Designing a minibinder against a Brevibacillus ParB/Sulfiredoxin domain-containing protein

The target is a ParB/Sulfiredoxin domain-containing protein from Brevibacillus.

Target sequence: MAQWTTKINPSAMDFAFRLSKYDCYRKRTGKCSLLLTEKEYATEIQKEKQSKKSYGDGSVRKCVDLKNSLLEHGNQSDIRITSNSCNHWAITDGQHRLCIYKTLNISNIEVIESQGSDYICRVCYFKKKSFKFRIKSYLGLEREFVR

Starting binder sequence: MTVRQRILEGARRALEIPETAPKGIGLTPRDLAVFLRYVALLIRREGNLSNEEQDDILDDALDLMEAAIEAGRPQEIVAEARRALQ

A model of the two together, with the target as the first chain:
């Protein structure tokens, strides 16, 4: 499979993400942890400590910790993308990092791009083919989305 | 939020802000709201269901409505839903 290194501006691109309430604070609560004020963040951290429930990658701290690591150390592993014929980029690796860069409007991000596909992305495919997908997406119950 | 709560919120939104409802699906926003309220009723009738079990009921109802839309008869399900909600 042909692949090459390139630099991208994630804010200028549309990606097909696969994030749910179990691996994204925004999907769980409706608001991205990166956009919380310092006071709001501290409050949510306390709520999660007192909850007895483990939120894993859906924790309020997940993306904030990853953002801090990215700003301090840069990427520690490759981000991998490929294009689809629908002009939505598939993410084969690095979706949380790309979401962070996109949310913070950070450009000039090095990624590995592999040869594009003649296929439309899964989101476009299911929106064209599936009443169930469209309704579940409307209800906030679908993990796949374009952003 | 539970699956049932999301369904009821979606039904409310379809009535109050119909421009946010999915377009071109074969149902008006009003009929979608009726259908969603009916699904919430079906979930409630089953008692203490897990979120996964609620999702299964939603999936089954959506499959049924999709089949009805494909057959050109979604109004039969909407009418049944209206009667059940009275």
């Amino acid at each position: 499979m042909a692949q090459w290194t390139t630099k991208i501006n994630p804010s200028a691109m549309d990606f097909a993400f696969r994030l749910s309430k179990y691996d994204c604070y925004r999907k769980r609560t409706g608001k991205c942890s990166l956009l919380l004020t310092e006071k709001e963040y501290a409050t949510e951290i306390q709520k999660e400590k007192q909850s007895k429930k483990s939120y894993g990658d859906g924790s309020v701290r997940k993306c904030v910790d990853l953002k801090n690591s990215l700003l301090e150390h840069g990427n520690q592993s490759d981000i991998r993308i490929t294009s689809n014929s629908c002009n939505h980029w598939a993410i084969t690796d690095g979706q949380h990092r790309l979401c962070i860069y996109k949310t913070l409007n950070i450009s000039n991000i090095e990624v590995i791009e592999s040869q594009g596909s003649d296929y439309i992305c899964r989101v476009c495919y299911f929106k064209k083919k599936s009443f169930k997908f469209r309704i579940k997406s409307y209800l906030g119950l679908e993990r796949e989305f374009v952003r | 939020m539970t699956v049932r709560q999301r369904i009821l919120e979606g039904a409310r939104r379809a009535l109050e802000i119909p421009e946010t409802a999915p377009k071109g699906i074969g149902l008006t926003p009003r009929d979608l709201a009726v259908f969603l309220r009916y699904v919430a009723l079906l979930i409630r009738r089953e008692g203490n269901l897990s979120n996964e079990e609620q999702d299964d009921i939603l999936d089954d109802a959506l499959d049924l409505m999709e089949a009805a839309i494909e057959a050109g008869r979604p109004q039969e399900i909407v009418a049944e839903a209206r009667r059940a909600l009275q």

All structures and outcomes here, whether gains, losses or ties, are computational predictions and have not been measured.

1. Does R6K+T20A strengthen or weaken the predicted complex with the target? In the starting binder, our first parent, R6 on helix 1 packs against the target's L141, and T20, in a loop, only grazes the target's Y138. The pair does neither, and the parent stays. K6 still rests on L141 and adds a hydrogen bond to the backbone of the target's G140, while A20 remains at the margin of Y138. Lysine, like arginine, has a long carbon stem that can lie against a leucine, which may be why the pair is tolerated.

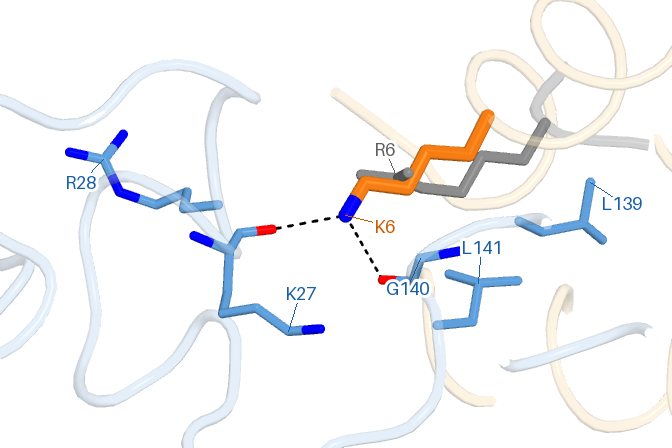
R6K beside the target's K27, R28 and L139 to L141, with the old side chain in gray, the new one in orange and target residues in blue. Throughout, dashed lines are the polar contacts of just the one model drawn; the description keeps to bonds found in a majority of the models.

2. Does Q5E+I17E confer improved recognition of the target in the model? Neither the binder's Q5, on helix 1, nor its loop residue I17 has a steady contact with the target. No, predicted recognition worsens sharply, and the variant cannot be placed on the target with confidence. The parent's contacts do not explain this. Two added negative charges might disturb the binder itself, but we cannot assign the loss to either one.

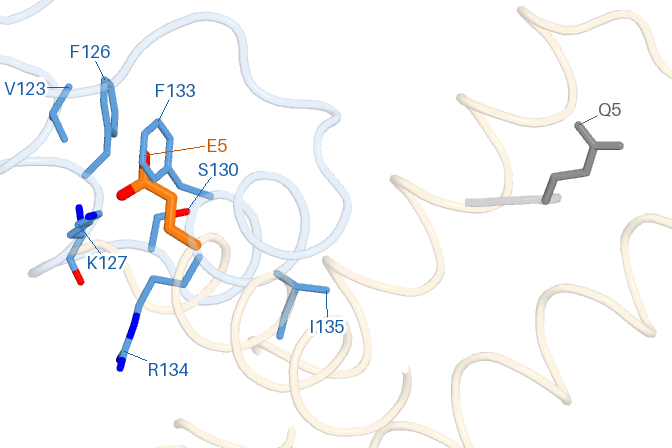
Q5E, overlaid on the parent's pose, with target residues including F126, K127, S130 and R134.

3. What does L36Q+L62A do to the binder's predicted affinity for the target? L36, on helix 2, packs against the target's L139, and L62, on helix 3, sits among the target's F131, K132, I135 and K136. The pair lowers it greatly, leaving no reliable pose. Glutamine puts a polar amide where two leucines met, and alanine is too short to fill the space around position 62. Either could plausibly undo the hydrophobic center of the interface.

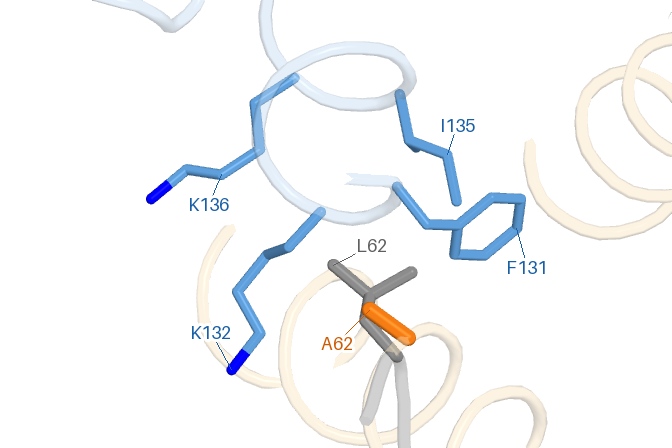
L62A with the target's F131, K132, I135 and K136.

4. Does L58F+L62R strengthen or weaken the modelled complex? Both replacements fall on helix 3, where L58 lightly brushes the target's K136, L139 and L141, and L62 nestles against F131, I135 and the two lysines. The pair weakens it severely, and no convincing arrangement of the two proteins emerges. Arginine would bring a positive charge into a partly nonpolar site flanked by K132 and K136, and phenylalanine adds bulk one turn away. Both are reasonable suspects, and this variant does not separate them.

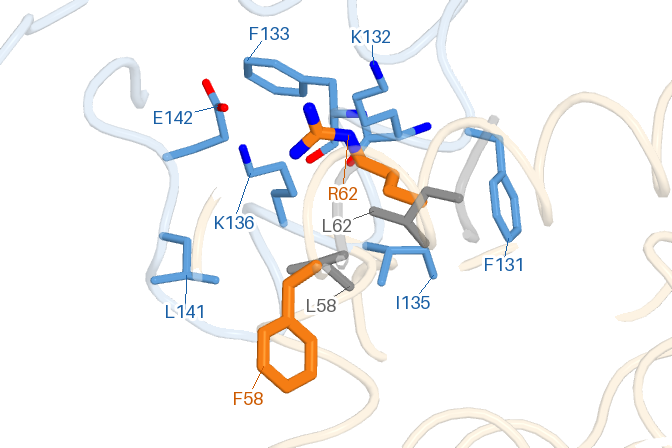
L62R and L58F, overlaid on the parent's pose, with target residues including F131, K132, I135, K136 and L141.

5. Does L62W alone confer improved recognition in the prediction? It keeps position 62 hydrophobic, where leucine touches the target's F131, K132, I135 and K136. No, predicted recognition is far worse, with no trustworthy pose. This time the loss belongs to a single replacement. Being hydrophobic is evidently not enough: the broad, rigid indole probably cannot fit where leucine lets the two helices lie close together.

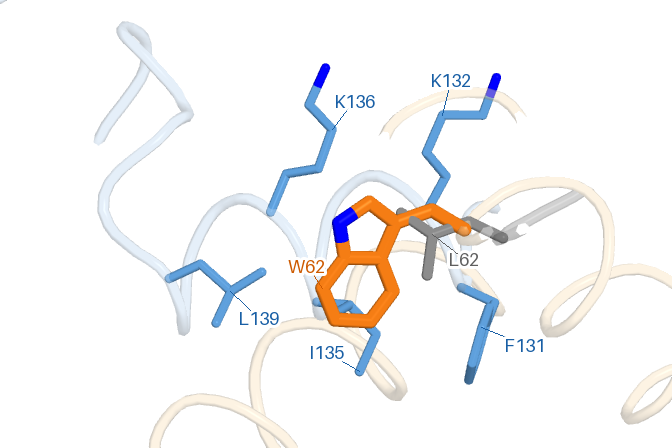
L62W, overlaid on the parent's pose, with the target's F131, K132, I135, K136 and L139.

6. What does A14G+A21E do to predicted affinity? The backbone of the binder's A14, on helix 1, hydrogen bonds to the target's Y138, and A21 in the following loop makes only glancing contact with that tyrosine. The pair raises it, and this variant becomes the parent. G14 keeps the backbone bond, and E21 lies just within reach of the target's R134. The binder's L32 now packs on the target's F131, while its P22 leaves Y138 and its K23 loses a backbone bond to R134. Removing a methyl group may let the helix settle differently around Y138, and glutamate may suit the positive surroundings, but neither replacement can take the credit alone.

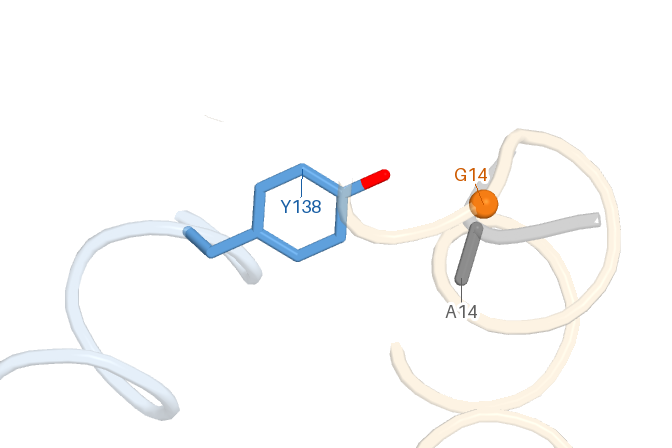
A14G beside the target's Y138, with the earlier binder overlaid on the variant's pose.

7. Does R13H+L62Y strengthen or weaken the predicted complex? The binder's R13, on helix 1, both packs on the target's Y138 and hydrogen bonds to its backbone, while L62 holds its place by F131 and I135. The pair weakens it greatly, and the model finds no dependable pose. Histidine lacks arginine's reach and may be unable to do both jobs at Y138. Tyrosine puts another large ring at position 62, so crowding like that suspected for tryptophan could also account for the result.

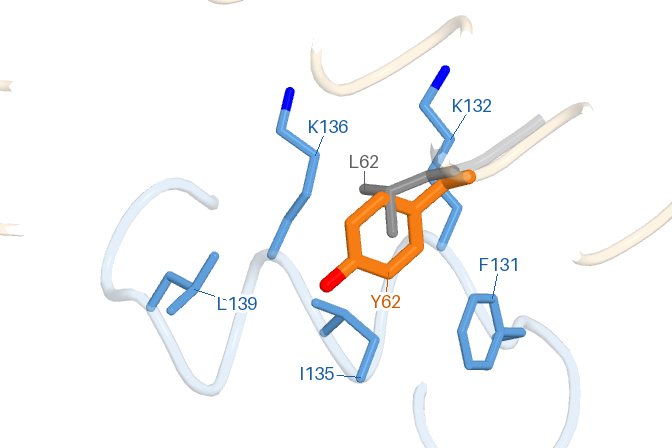
L62Y, overlaid on the parent's pose, with the target's F131, K132, I135, K136 and L139.

8. Does I17K+L62Y confer improved recognition in the model? Here R13 is left intact, and the replacement of L62, which packs along the target's helix from F131 to K136, comes with one at I17, a loop residue without steady contacts. No, predicted recognition again worsens sharply, and the placement is uncertain. Tyrosine is common to this variant and the previous one, making it the likelier cause, although an extra lysine facing a positively charged target could contribute.

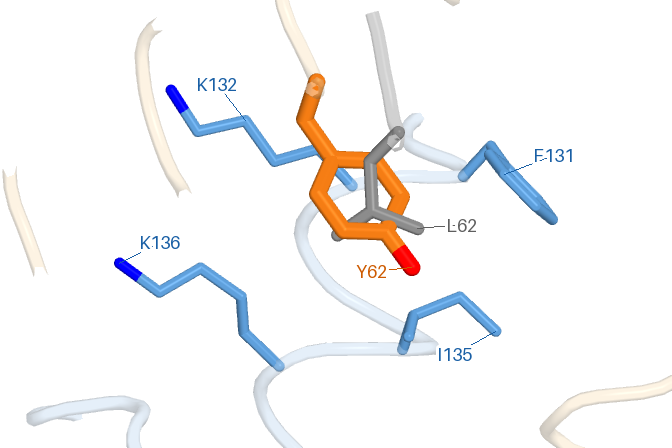
L62Y with the target's F131, K132, I135 and K136.

9. What does R6K, on its own, do to predicted affinity? In the current parent, the binder's R6 packs against the target's L141. The replacement lowers it, and the parent is kept. K6 retains that packing, but its charge now lies close to the like charge of the target's R26. The binder's I17 gains packing on the target's R134 and its P18 a backbone bond to the same residue, apparently without making up the difference. Repulsion may contribute in this pose, though lysine was tolerated alongside T20A in the starting binder.

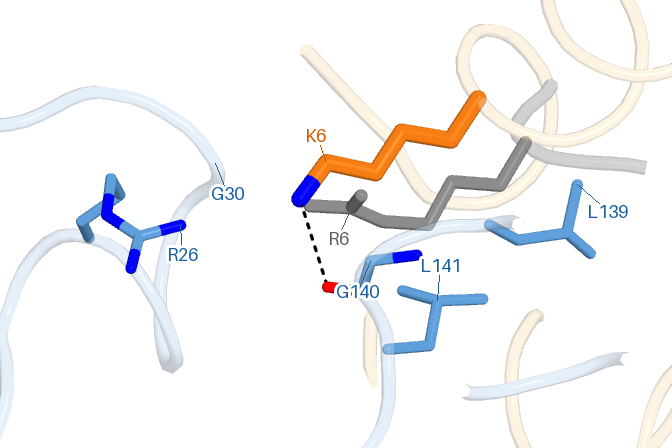
R6K with the target's R26, G30, L139, G140 and L141.

10. Does K23P+N51D strengthen or weaken the modelled complex? Neither the binder's loop residue K23 nor its N51, on helix 3, holds a steady contact with the target in this parent. The pair strengthens it, and both replacements are carried forward. D51 forms a salt bridge with the target's K21, while P23 stays clear of the target. The binder's R6 also gains a hydrogen bond to the backbone of the target's K27, and G14 loses its bond to Y138. The new charge pair is an attractive explanation, but proline may help too, by stiffening the loop and removing a positive charge.

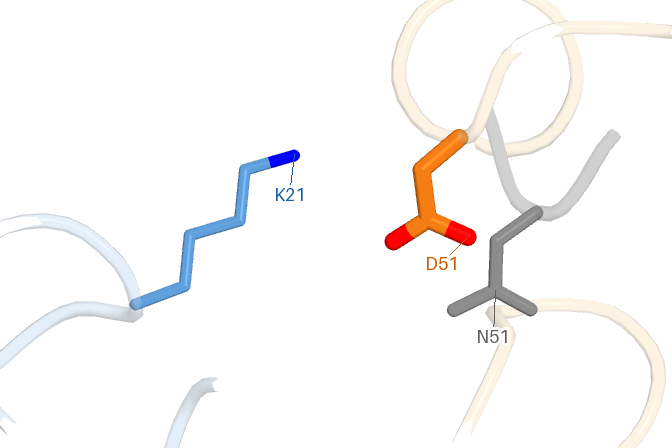
N51D beside the target's K21.

11. Does E21D+E66D confer improved recognition in the prediction? Each replacement shortens an acid by one carbon: the binder's E21 skims the target's R134, and its E66, on helix 3, packs on the target's F131. No, predicted recognition worsens. Yet D21 makes a backbone hydrogen bond to R134 and D66 still touches F131, so the contacts give no clear reason. Aspartate offers less nonpolar surface and is less comfortable in a helix than glutamate, which could matter at position 66.

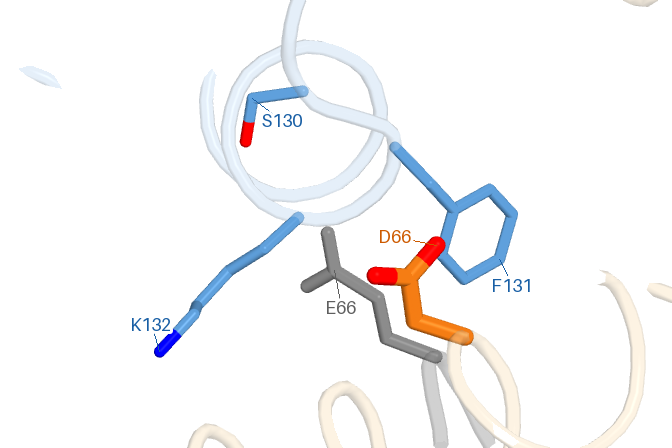
E66D with the target's S130, F131 and K132.

12. What does R6Y+G10S do to predicted affinity? On the binder's helix 1, R6 bonds to the backbone of the target's K27 and packs on L141, and the backbone of G10 bonds to the target's Y138. The pair lowers it greatly, and no confident complex is predicted. Tyrosine cannot reproduce arginine's flexible, charged reach, and even serine's small side chain may obstruct the close approach that glycine allows. We cannot tell which matters more.

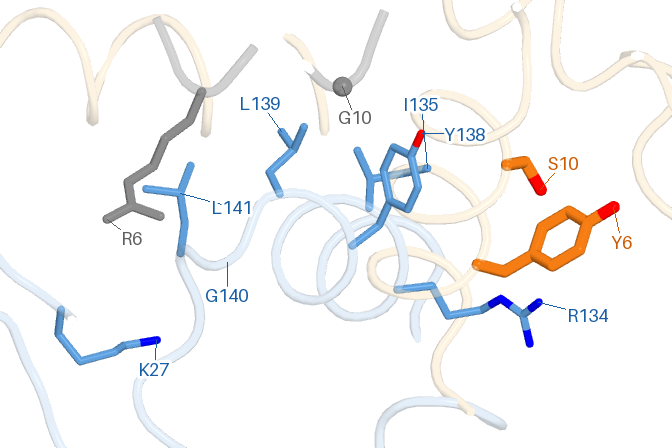
R6Y and G10S, overlaid on the parent's pose, with target residues including K27, Y138, L139 and L141.

13. Does M1T+I69F strengthen or weaken the predicted complex? The binder's M1 has only slight contact with the target's R28 and T29, and its I69, on helix 3, packs against the target's F131. The pair does neither, so the parent is unchanged. T1 hydrogen bonds to the backbone of T29 and the binder's G14 regains its bond to Y138, but F69 has no steady contact. Gains and losses may cancel, or both positions may be peripheral. Notice that placing an aromatic residue near F131 does not guarantee that the rings meet.

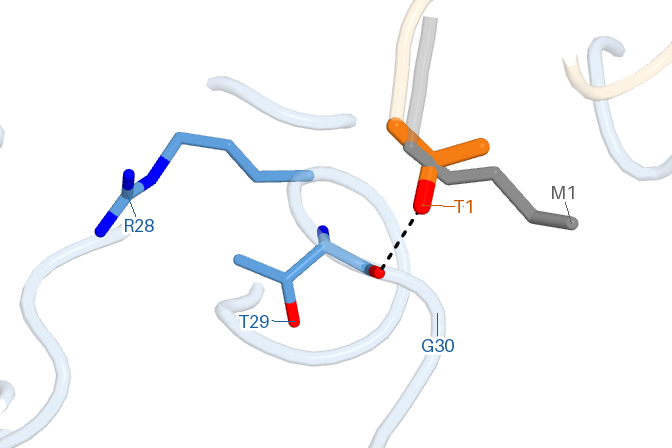
M1T with the target's R28, T29 and G30.

14. Does I17E, on its own, confer improved recognition in the model? In this parent, the binder's I17 just brushes the target's I135 and Y138. Yes, predicted recognition improves, and the variant becomes the parent. E17 has no steady target contact; the binder's G14 recovers its backbone bond to Y138, and its L32 stops packing on F131. The benefit is probably indirect, through the shape of the loop or a general attraction to the positive target surface. The same replacement was part of a large loss in variant 2, so either Q5E was responsible there or the effect depends on the parent.

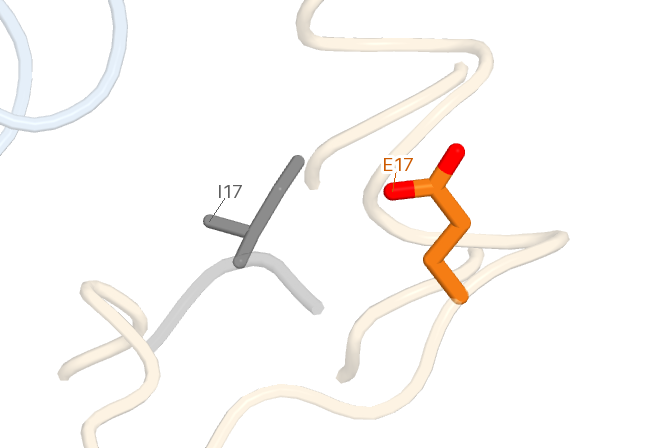
I17E, with the earlier binder overlaid on the variant's pose and no target residue near enough to be drawn.

15. What does E21H+E52Q do to predicted affinity? The binder's E21 now has no steady target contact, and its E52, on helix 3, only grazes the target's Y22. The pair lowers it greatly. Neither new side chain engages the target, and the binder's L32 gains packing on the target's I135 while its L58 loses packing on K136. These shifts hardly explain so large a drop. Two negative charges are gone, however, which may weaken longer-range attraction to a surface rich in lysine and arginine.

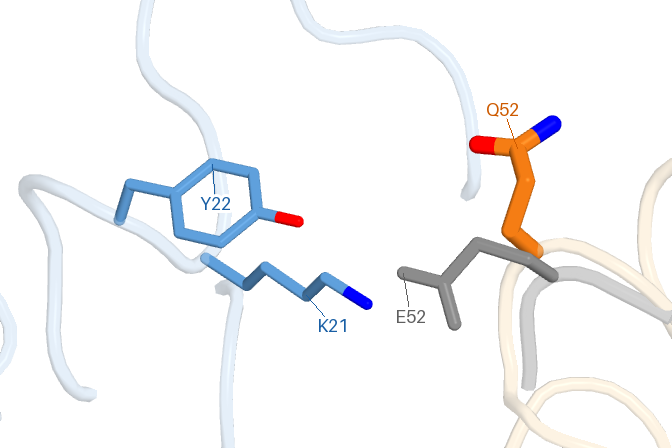
E52Q with the target's K21 and Y22.

16. Does L32V+E52A strengthen or weaken the modelled complex? Both old residues are at the fringe of the interface, the binder's L32, on helix 2, near the target's I135 and its E52 near the target's Y22. The pair weakens it severely, and the binder has no well-defined place on the target. Valine is shorter and less suited to helices than leucine, so it could disturb the binder's own packing. This is also the second large loss in which E52 loses its charge, though never as the only change.

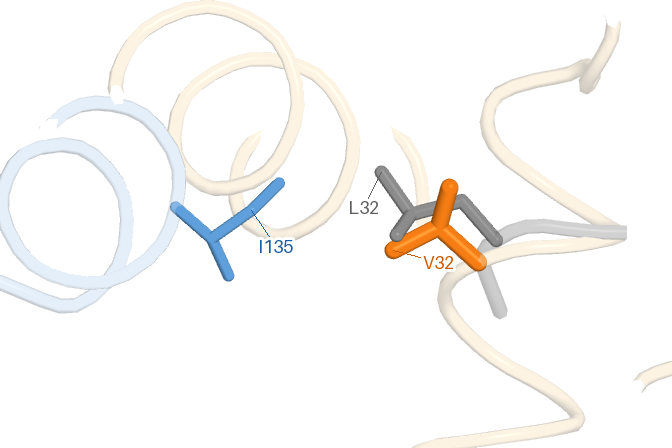
L32V, overlaid on the parent's pose, beside the target's I135.

17. Does G10E+E66A confer improved recognition in the prediction? The backbone of the binder's G10 hydrogen bonds to the target's Y138, and its E66 lies against the target's F131. No, predicted recognition falls steeply, without a credible pose. As with serine, a side chain at position 10 may get in the way of Y138, whatever its charge. Alanine at 66 also removes both packing surface and an acid, so the cause remains open.

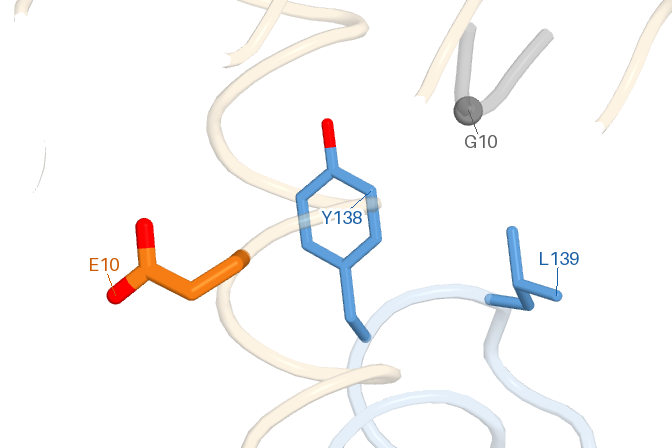
G10E, overlaid on the parent's pose, with the target's Y138 and L139.

18. What does R6K do to predicted affinity in the present parent? Here the binder's R6 both packs on the target's L141 and hydrogen bonds to the backbone of its K27. The replacement lowers it. K6 keeps both contacts, and the binder's T20 even gains packing on the target's Y138, so no missing contact accounts for the loss. Repulsion from the target's R26 is not seen this time and cannot be the general explanation. Arginine's broader, more spread-out charged group may simply fit better, a modest preference that the paired replacement in variant 1 did not reveal.

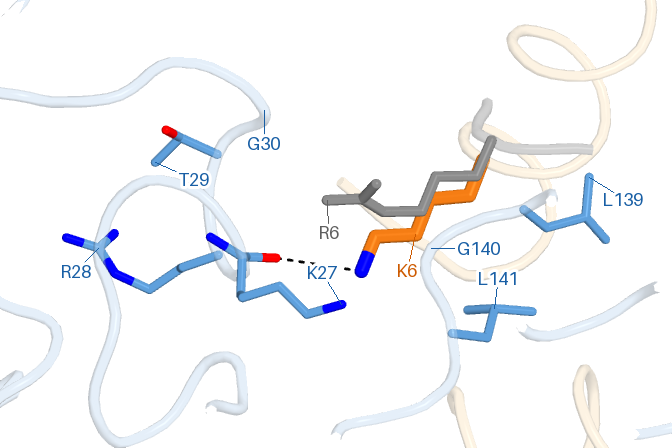
R6K with target residues including K27, R28, G140 and L141.

19. Does M1L+I25V strengthen or weaken the predicted complex? The binder's M1 makes a backbone-to-backbone hydrogen bond with the target's R28 and packs on T29, and its loop residue I25 packs on the target's F131. The pair does neither, and the parent stands. L1 keeps the backbone bond, which needs no particular side chain, but loses the packing on T29. V25 touches the target's F131, R134 and I135, and the binder's L32 also packs on I135. These conservative replacements seem to rearrange the contacts without improving the overall fit.

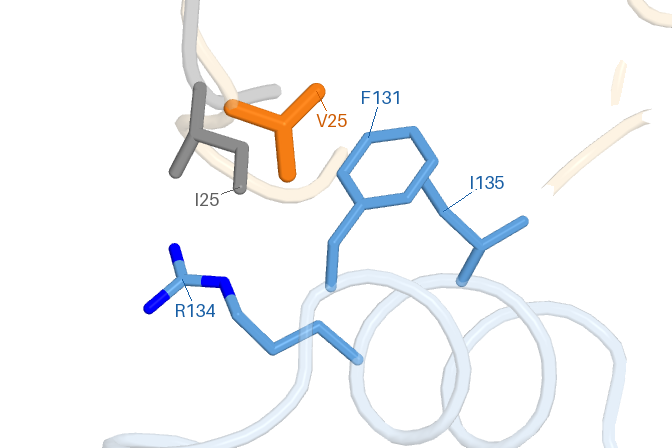
I25V with the target's F131, R134 and I135.

The best design overall is variant 14, which carries A14G+I17E+A21E+K23P+N51D. It has a confidently modelled interface and is predicted to bind far better than the starting binder.

Final binder sequence: MTVRQRILEGARRGLEEPETEPPGIGLTPRDLAVFLRYVALLIRREGNLSDEEQDDILDDALDLMEAAIEAGRPQEIVAEARRALQ

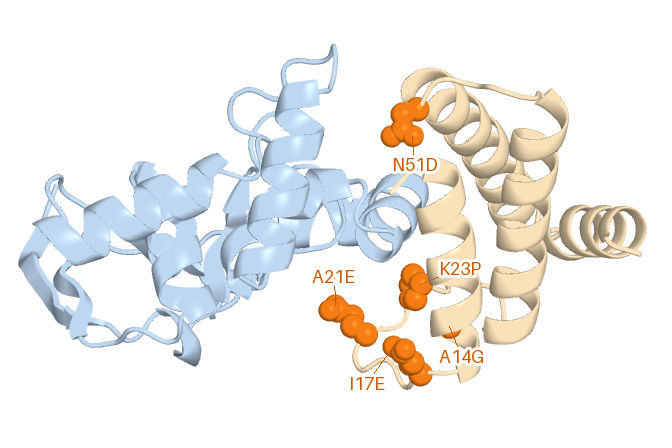
The whole final complex, with the target in pale blue, the binder in pale orange and side chains that differ from the start as orange spheres.

What, then, does this target want from a binder? The predictions favor a closely fitted hydrophobic center on the target's helix from F131 to L139. The binder's position 62 does best as leucine: tryptophan alone causes a large predicted loss, as does every pair containing alanine, arginine or tyrosine there. Around it, the binder's L36 meets the target's L139, L58 meets K136, and I25, M65, E66 and I69 gather around F131. Positions 1, 25 and 69 appear more forgiving.

Along the binder's helix 1, the predictions favor glycine at 10 and 14, whose backbones bond to the target's Y138, and arginine at 13 to pack on that residue, though the evidence for each comes from paired replacements. V3 and R6 cover the target's L141, and arginine is preferred to lysine at 6, where it also reaches the backbone of K27.

Around this center, the predictions favor acids. The binder's D55 and D59 pair with the target's K136, D63 with K132 and D51 with K21, and glutamates at 17, 21 and 52 are worth keeping even without firm contacts. The changes to avoid are resizing the leucine at 62, adding a side chain at 10, and stripping negative charge from the face that meets this positively charged target.